Side-chain changes in an antibody Fv against YbgF

A methionine, flexible and greasy, sits among leucines, alanines and scattered charges at a mostly helical site on YbgF, a Tol-Pal system protein from Hyphomicrobiales. All structures and binding outcomes described here come from computation, and none has been measured.

The target sequence: MATLPPGGGPKDQYDLGYGYVLRKDYPLAEQTFRDFLRRYPGDRLALDAQYWLGESLFLQKNFREAADAFLVLTQKAGTNPKGADAFLRLGQSLAALNQKDMACASFAQVGARYPRASVNVKQAVEREQKRVHCL

The starting Fv: VH: EVQLVESGGGLVQPGGSLKLSCAASGFTSTDDTINWVRQAPGKGLEWVARIFMDIFNYDTYYADSVKDRFTISRDDSKNTAYLQMNNLKTEDTAVYYCAREAFLNQRQFEYWGQGTLVTVSS VL: QTVVTQEPSLTVSPGGTVTLTCGSSTGAVTEDNHPNWVQQKPGQAPRGLIGSTDKKFSGTPARFSGSLLGGKAALTLSGVQPEDEAEYYCLLYYGGIGVFGGGTKLTVL

Structure prediction before any mutation:
């Protein structure tokens, strides 16, 4: 006997997790998105779920696990624009862990791999590169 | 169960070339940074080269003493790193170790191989 | 040329306390240099003890600690054991470049 999933499938599980993000319940968001990725690893929302797992960990200041989650996203994203967000957050997580040269390498990948990243992401990368003195 | 095994050392004349290999076993990930470190007989450790993983575009760094003569590379499909050494000099005589830095937040040399001896002598 | 400087040798009695230091020719050692401490016993491959100033590996005995002290990286051994007799190397990062110190030979009388 297995525990029944909440709602009717992957979309309902995703919406539950995102609801926790909106309410700033990041531990429950984290748990919900881990469960999503375990149950539905091939779903079309899997990259989005991976992003919110990383973001939930990041906002809890769990920078080690956030870095792990965003690293996974960078490996799976390919050309998907979430790859740019993943490299930005990975860099921020590494900087918080005092890994300056690796943080700078991660920030550089946004421009190198995602030239059409949003203006907001590009501006955030530029601000982060200045803050950590990447030169 | 995790092991790093260096190979390819030997005797070579000055000006010659060698290619060292570092085979990893028990690792299932390419999310680490790989280094070569050498130790001349009776001397201390000298860092030689570093190569980042794929997500960091395999960026490389070299000690000034080997720059433009040595090339570090990796083949993740074989779980193996390489050090191509050209224009060898007698001062390159050393035991060459490979070592891995854990990716996860820390610049740490957790795993070391047993080393392979390179002797550069006329 | 960047030089990383360590005491060439130190002696300590069993059960004693000793501090090894690691200085940089470029100025004070900081967290941005990510100090590492590596142990090597005669005839053996090197073994990592501490990374990023004070982060012990899981196999590193509790008597070892790392810190920044007086503009240098420091490795302190409290309650030294005979098996701690070894050479100890400091590694400092300068951006993507690593530089080892000359090593400290620790003798345990």
């Amino acid at each position: 006997m297995a525990t029944l999933p909440p709602g009717g499938g992957p979309k309902d599980q995703y919406d539950l997790g995102y609801g926790y993000v909106l309410r700033k319940d990041y531990p429950l968001a984290e748990q919900t998105f881990r469960d999503f990725l375990r149950r539905y690893p091939g779903d079309r929302l899997a990259l989005d779920a991976q992003y919110w797992l990383g973001e939930s960990l990041f906002l809890q200041k769990n920078f080690r696990e956030a870095a792990d989650a965003f690293l996974v996203l960078t490996q799976k994203a390919g050309t998907n624009p979430k790859g740019a967000d993943a490299f930005l957050r990975l860099g921020q997580s590494l900087a918080a862990l005092n890994q300056k040269d690796m943080a700078c390498a991660s920030f550089a990948q946004v421009g190198a791999r995602y030239p059409r990243a949003s203006v907001n992401v590009k501006q955030a990368v530029e601000r982060e590169q200045k803050r950590v003195h990447c030169l | 169960e995790v092991q790093l095994v260096e190979s390819g050392g030997g005797l070579v004349q000055p000006g010659g070339s060698l290619k060292l290999s570092c085979a990893a076993s028990g690792f299932t990930s390419t999310d680490d940074t790989i280094n070569w470190v050498r130790q001349a007989p009776g001397k201390g450790l000298e860092w030689v080269a570093r190569i980042f993983m794929d997500i960091f575009n395999y960026d490389t760094y070299y000690a000034d003493s080997v720059k433009d003569r040595f090339t570090i590379s990796r083949d993740d499909s074989k779980n193996t790193a390489y050090l191509q050494m050209n224009n060898l000099k007698t001062e390159d005589t050393a035991v060459y170790y490979c070592a891995r830095e854990a990716f996860l937040n820390q610049r740490q040399f957790e795993y070391w191989g047993q080393g392979t001896l390179v002797t550069v002598s006329s | 040329q960047t030089v990383v400087t360590q005491e060439p040798s130190l002696t300590v009695s069993p059960g004693g306390t000793v501090t090894l230091t690691c200085g940089s020719s470029t100025g004070a050692v900081t967290e941005d240099n990510h100090p590492n401490w590596v142990q090597q016993k005669p005839g053996q491959a090197p073994r990592g003890l501490i990374g990023s100033t004070d982060k012990k590996f899981s196999g590193t005995p509790a008597r070892f600690s790392g810190s920044l002290l007086g503009g240098k990286a420091a490795l302190t051994l409290s309650g030294v054991q005979p098996e701690d007799e070894a050479e100890y190397y400091c590694l400092l990062y300068y951006g993507g470049i690593g530089v080892f110190g000359g090593g400290t030979k620790l003798t345990v009388l």

Numbering runs sequentially along each chain. Binder residues carry the prefix VH or VL, and residues without one belong to the target.

1. The change E31Y replaces an acid with an aromatic ring in the first VL loop. The starting design has no reliably modelled position on the target, so VL Glu31 has no assignable partners. Is this mutant predicted to outperform the start at binding? No, they perform alike, and the start is retained. The mutant's placement is also uncertain, so contacts offer no explanation.

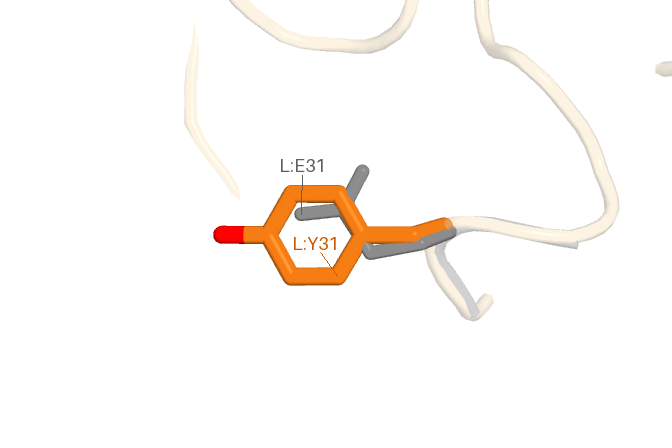
VL E31Y, with the old binder laid onto the new pose and no target residue near enough to draw; close-ups show old side chains in gray, new ones in orange and target residues in blue. These views use one predicted model apiece and draw its polar contacts as dashes; only those that persist from model to model count as bonds in the text.

2. VH F103L and L104V shrink neighbouring hydrophobic residues in the third VH loop, while VL G96E adds an acid to the third VL loop. Their original contacts are likewise unknown. Is the combination deleterious to predicted binding? Yes, and it is set aside. With no trustworthy pose and three changes at once, the loss cannot be traced to any one of them.

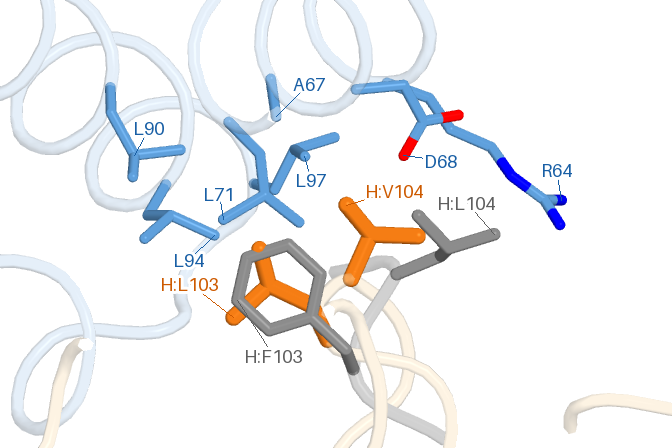
VH F103L and L104V, with target residues including Ala67, Asp68, Leu71 and Leu94.

3. VL Y94L swaps a third-loop tyrosine, whose partners are unresolved, for a smaller aliphatic residue. For modelled binding, is this an upgrade or a downgrade? Neither: it is a sideways move, and the start remains the best design so far. The complex is still too uncertain to say why.

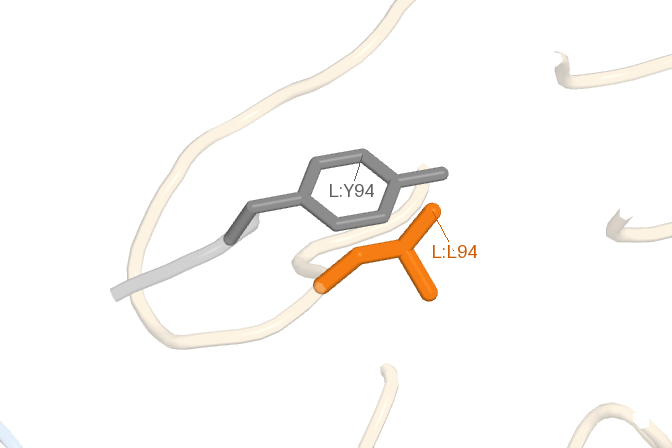
VL Y94L, with no target residue near enough to draw.

4. VH F52L and F56L replace two rings in the second VH loop, and VH R107K exchanges one positive side chain for another in the third. None of the old residues has dependable contacts. Would dropping this mutant mean missing a better binder? Yes, it is predicted to bind far better, and all three changes are carried forward. A pose now emerges: VH Leu52 grazes Met102 and Ala105, VH Leu56 rests against both and Ser106, and VH Lys107 forms a salt bridge with Asp101. Nonpolar packing beside a charge pair plausibly anchors the Fv, but this mutant alone cannot divide the credit.

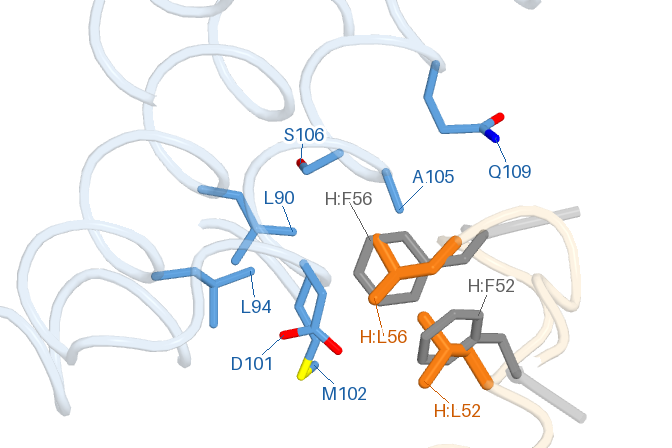
VH F56L and F52L, with target residues including Asp101, Met102, Ala105 and Ser106.

5. VH K107T puts a short, neutral residue in place of the lysine paired with Asp101. Would it bind more weakly or more strongly than the best design so far? More weakly, the model predicts, so lysine stays. VH Thr107 only brushes Gln99, and probably lacks both the reach and the charge to reproduce the lysine's interaction.

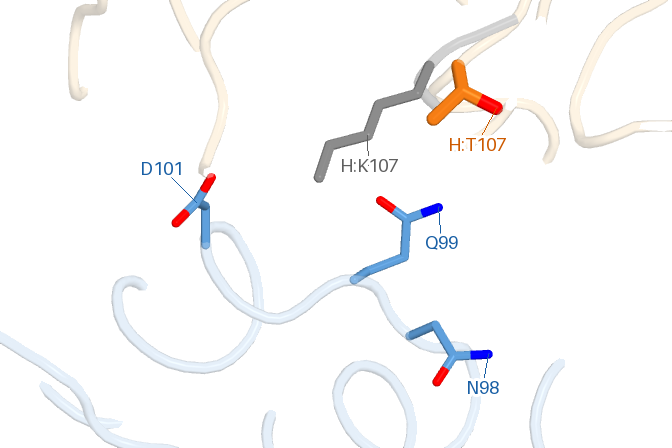
VH K107T, with target Asn98, Gln99 and Asp101.

6. VH R50P alters a second-loop arginine that also forms a salt bridge with Asp101. Is the Fv a worse binder afterwards? Yes, its computed binding declines, and arginine is kept. VH Pro50 makes no lasting target contact. Although VH Ile55 gains Ser106, VH Leu56 loses Ala105 and Ser106, and VL Asp32 loses a salt bridge to Lys100. The missing charge and proline's backbone constraint may both contribute.

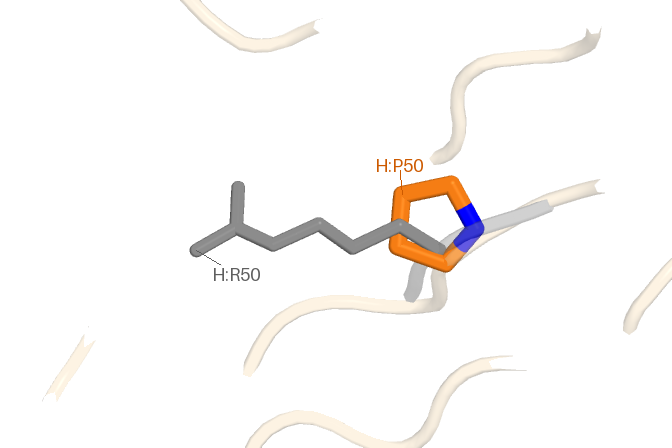
VH R50P, with the old binder laid onto the new pose and no target residue near enough to draw.

7. VH Q106P places proline in the third loop, where glutamine lies against Met102 and makes a backbone hydrogen bond with Gln99. Does this mutant outperform the best design so far? Yes, by a large predicted margin, and the change is kept. VH Pro106 nestles against Gln99 and Met102 without that hydrogen bond. The contacts alone hardly explain such a gain; the ring may hold the loop in a shape that suits this surface.

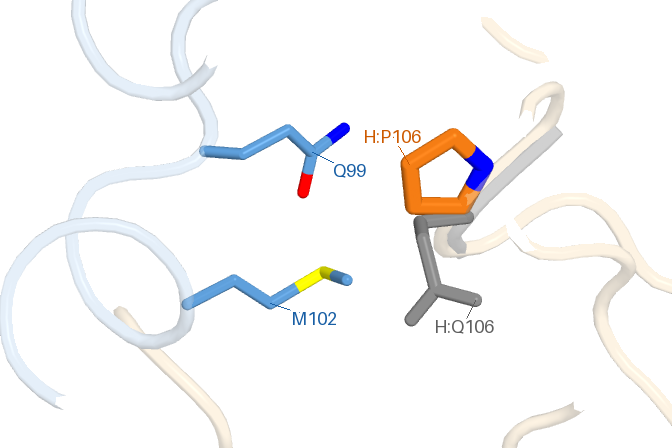
VH Q106P, with target Gln99 and Met102.

8. VH I55S substitutes a small polar residue for a second-loop isoleucine that leans on Leu71 and Phe87. Is this deleterious to binding? Yes, severely so in the prediction, and isoleucine stays. VH Ser55 merely skims Leu71, Thr74, Phe87, Gln109 and Arg113. Serine probably offers too little nonpolar surface to cover the hydrophobic patch.

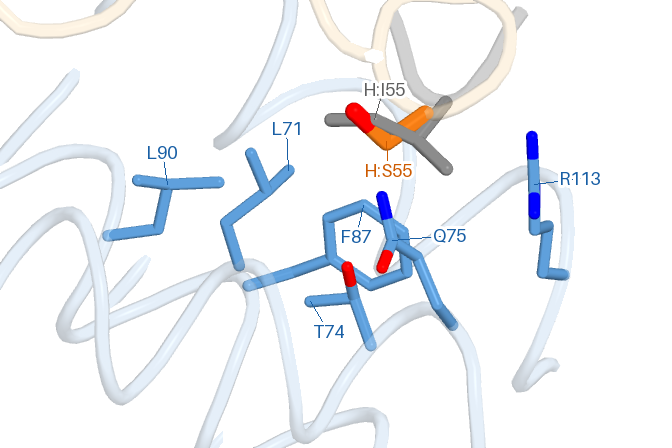
VH I55S, with target residues including Leu71, Thr74, Phe87 and Arg113.

9. VH D31F puts a phenyl ring in the first loop, where aspartate hydrogen-bonds to Gln75. Is the mutant an upgrade or a downgrade? It is a large downgrade in modelled binding and is not kept. VH Phe31 touches Gln75 without the hydrogen bond, and the pose shifts. New contacts form with Leu97, Gln99 and Gln109, but VH Arg50 loses Asp101, VH Ile55 loses Leu71 and VH Leu56 loses Ala105. Trading a polar bond for bulk seems to dislodge the wider interface.

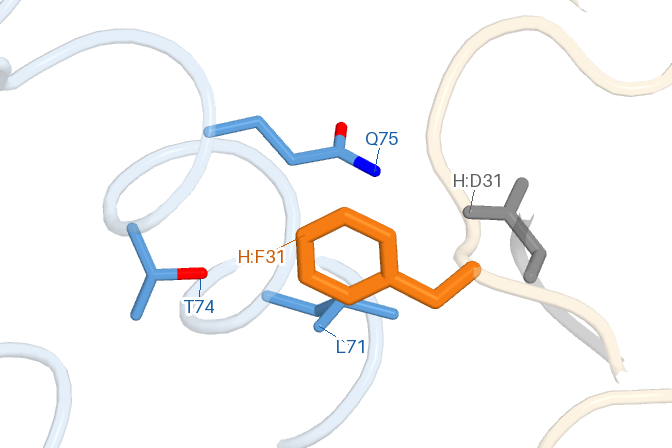
VH D31F, with target Leu71, Thr74 and Gln75.

10. VH L56F restores the starting ring where leucine contacts Met102, Ala105 and Ser106. Would leaving it out mean missing a better binder? Yes, predicted binding improves, and this becomes the best design so far. VH Phe56 keeps those partners and also reaches Leu90 and Leu94, suggesting that it fills the hydrophobic surface more fully. Nearby, Arg113 trades its salt bridge with VH Asp54 for a backbone hydrogen bond with VH Ile55.

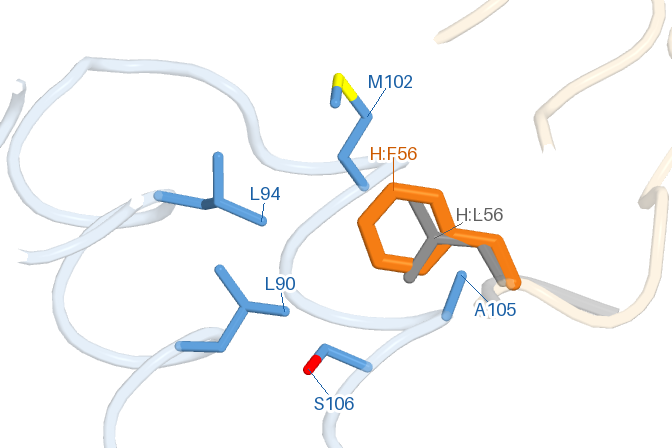
VH L56F, with target Leu90, Leu94, Met102, Ala105 and Ser106.

11. VH K107R brings back the starting arginine where lysine now has both a salt bridge to Asp101 and a hydrogen bond to Gln99. Would binding be weaker or stronger? It is expected to be far weaker, so lysine remains. VH Arg107 still pairs with Asp101, but the Gln99 bond disappears, as does the backbone bond between VH Ile55 and Arg113. Charge alone appears insufficient: lysine's compact tip may fit where arginine's broad one does not. This also suggests that VH R107K contributed to the gain in mutant 4.

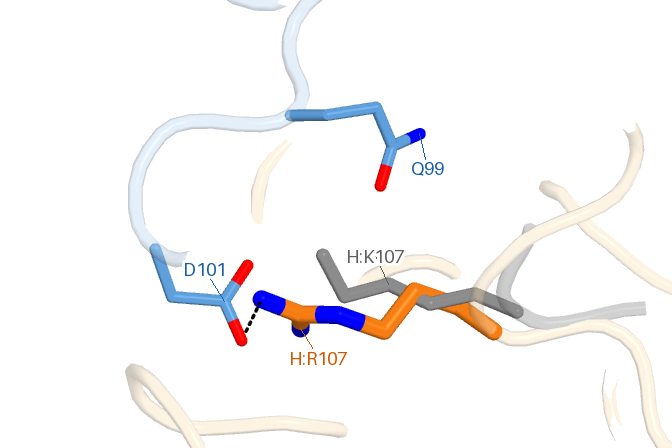
VH K107R, with target Gln99 and Asp101.

12. VH I55L and K107R come together with I97L in the third VL loop. Beforehand, VH Ile55 contacts Leu71, Phe87 and Arg113, VH Lys107 engages Gln99 and Asp101, and VL Ile97 has no consistent partner. Is this mutant a worse binder than the best design so far? Yes, far worse by prediction, and it is discarded. In a shifted pose, VH Leu55 meets Phe87, Met102, Ala105, Ser106 and Gln109, while neither VH Arg107 nor VL Leu97 holds the target. Despite new polar contacts elsewhere, VH Arg50 loses Asp101 and VH Phe56 loses Leu90 and Leu94. VH K107R is damaging by itself, so the effect of either leucine remains unknown.

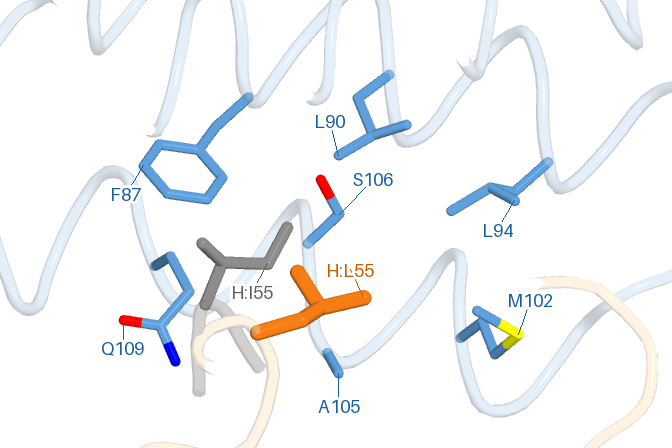
VH I55L, with target residues including Phe87, Met102, Ala105, Ser106 and Gln109.

13. VH L104Y enlarges a third-loop leucine that lies against Arg64 and Asp68 and has a backbone hydrogen bond with Arg64. Does the mutant outperform the best design so far? No, their computed binding is similar, and leucine is retained. VH Tyr104 keeps only Asp68, and VH Asn105 also loses its hydrogen bond to Arg64. The Arg64 contacts may add little, or the larger ring may compensate for them.

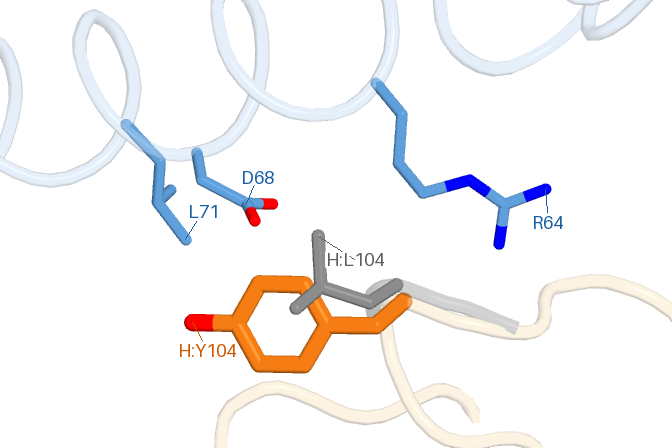
VH L104Y, with target Arg64, Asp68 and Leu71.

14. VH D31A, F103W and P106T alter the first and third loops. VH Asp31 currently touches Leu71 and bonds to Gln75, VH Phe103 sits against Ala67, Leu71, Leu94 and Met102, and VH Pro106 meets Gln99 and Met102. Is the combination an upgrade or a downgrade? It is a large predicted downgrade and is not adopted. VH Ala31 keeps only Leu71, VH Trp103 loses Leu94 while gaining a hydrogen bond to Asp68, and VH Thr106 scarcely reaches Met102. The pose shifts, moving VH Met53 and VH Ile55 from Leu71 to Met102 and parting VH Arg50 from Asp101. A lost polar bond, a bulkier ring or a looser loop could each be responsible.

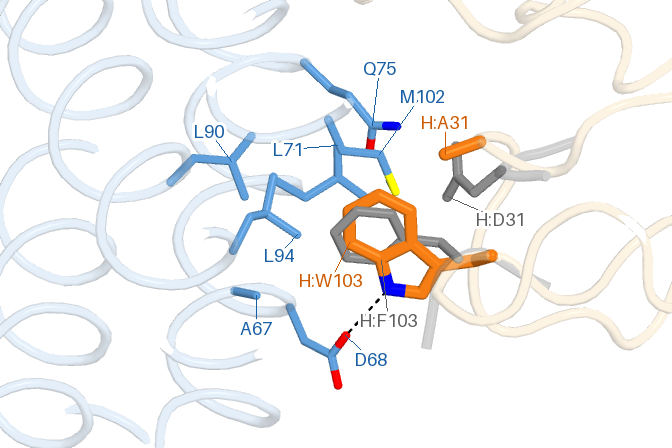
VH F103W and D31A, with target residues including Asp68, Leu71, Gln75, Leu94 and Met102.

The best design overall is mutant 10, which has a confidently modelled interface and is predicted to bind far better than the start. It carries VH F52L, Q106P and R107K, with VH Phe56 back as it began.

Its sequence: VH: EVQLVESGGGLVQPGGSLKLSCAASGFTSTDDTINWVRQAPGKGLEWVARILMDIFNYDTYYADSVKDRFTISRDDSKNTAYLQMNNLKTEDTAVYYCAREAFLNPKQFEYWGQGTLVTVSS VL: QTVVTQEPSLTVSPGGTVTLTCGSSTGAVTEDNHPNWVQQKPGQAPRGLIGSTDKKFSGTPARFSGSLLGGKAALTLSGVQPEDEAEYYCLLYYGGIGVFGGGTKLTVL

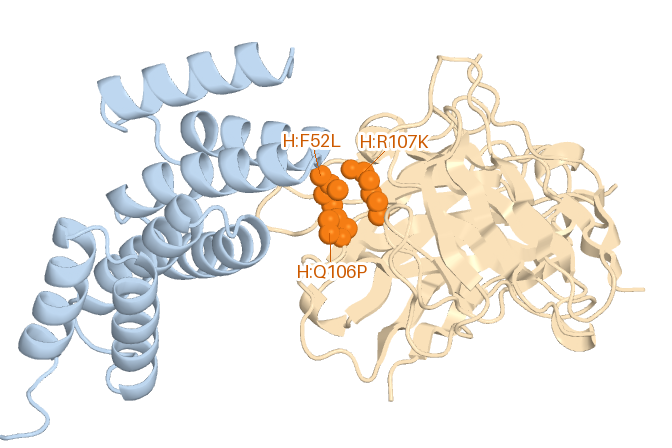
The whole final complex, with the target in pale blue, the binder in pale orange and side chains that differ from the start as orange spheres.

The predictions favor an interface carried mainly by the second and third VH loops, with VL Asp32 and VL His34 adding contacts at Asn98. The target's nonpolar surface suits substantial hydrophobic side chains: VH Ile55 against Leu71 and Phe87, and the rings of VH Phe56 and VH Phe103 around Leu94 and Met102. Rigid VH Pro106 is preferred to glutamine beside Met102. VH Phe103 and VH Leu52 are never changed alone, so their individual value is less certain, while VH position 104 accepts leucine or tyrosine.

Around that core, the predictions favor specific polar partners: VH Arg50 and VH Lys107 for Asp101, and VH Asp31 for Gln75. They argue against proline at VH 50, serine at VH 55, phenylalanine at VH 31, and either threonine or arginine at VH 107, even though arginine preserves the charge.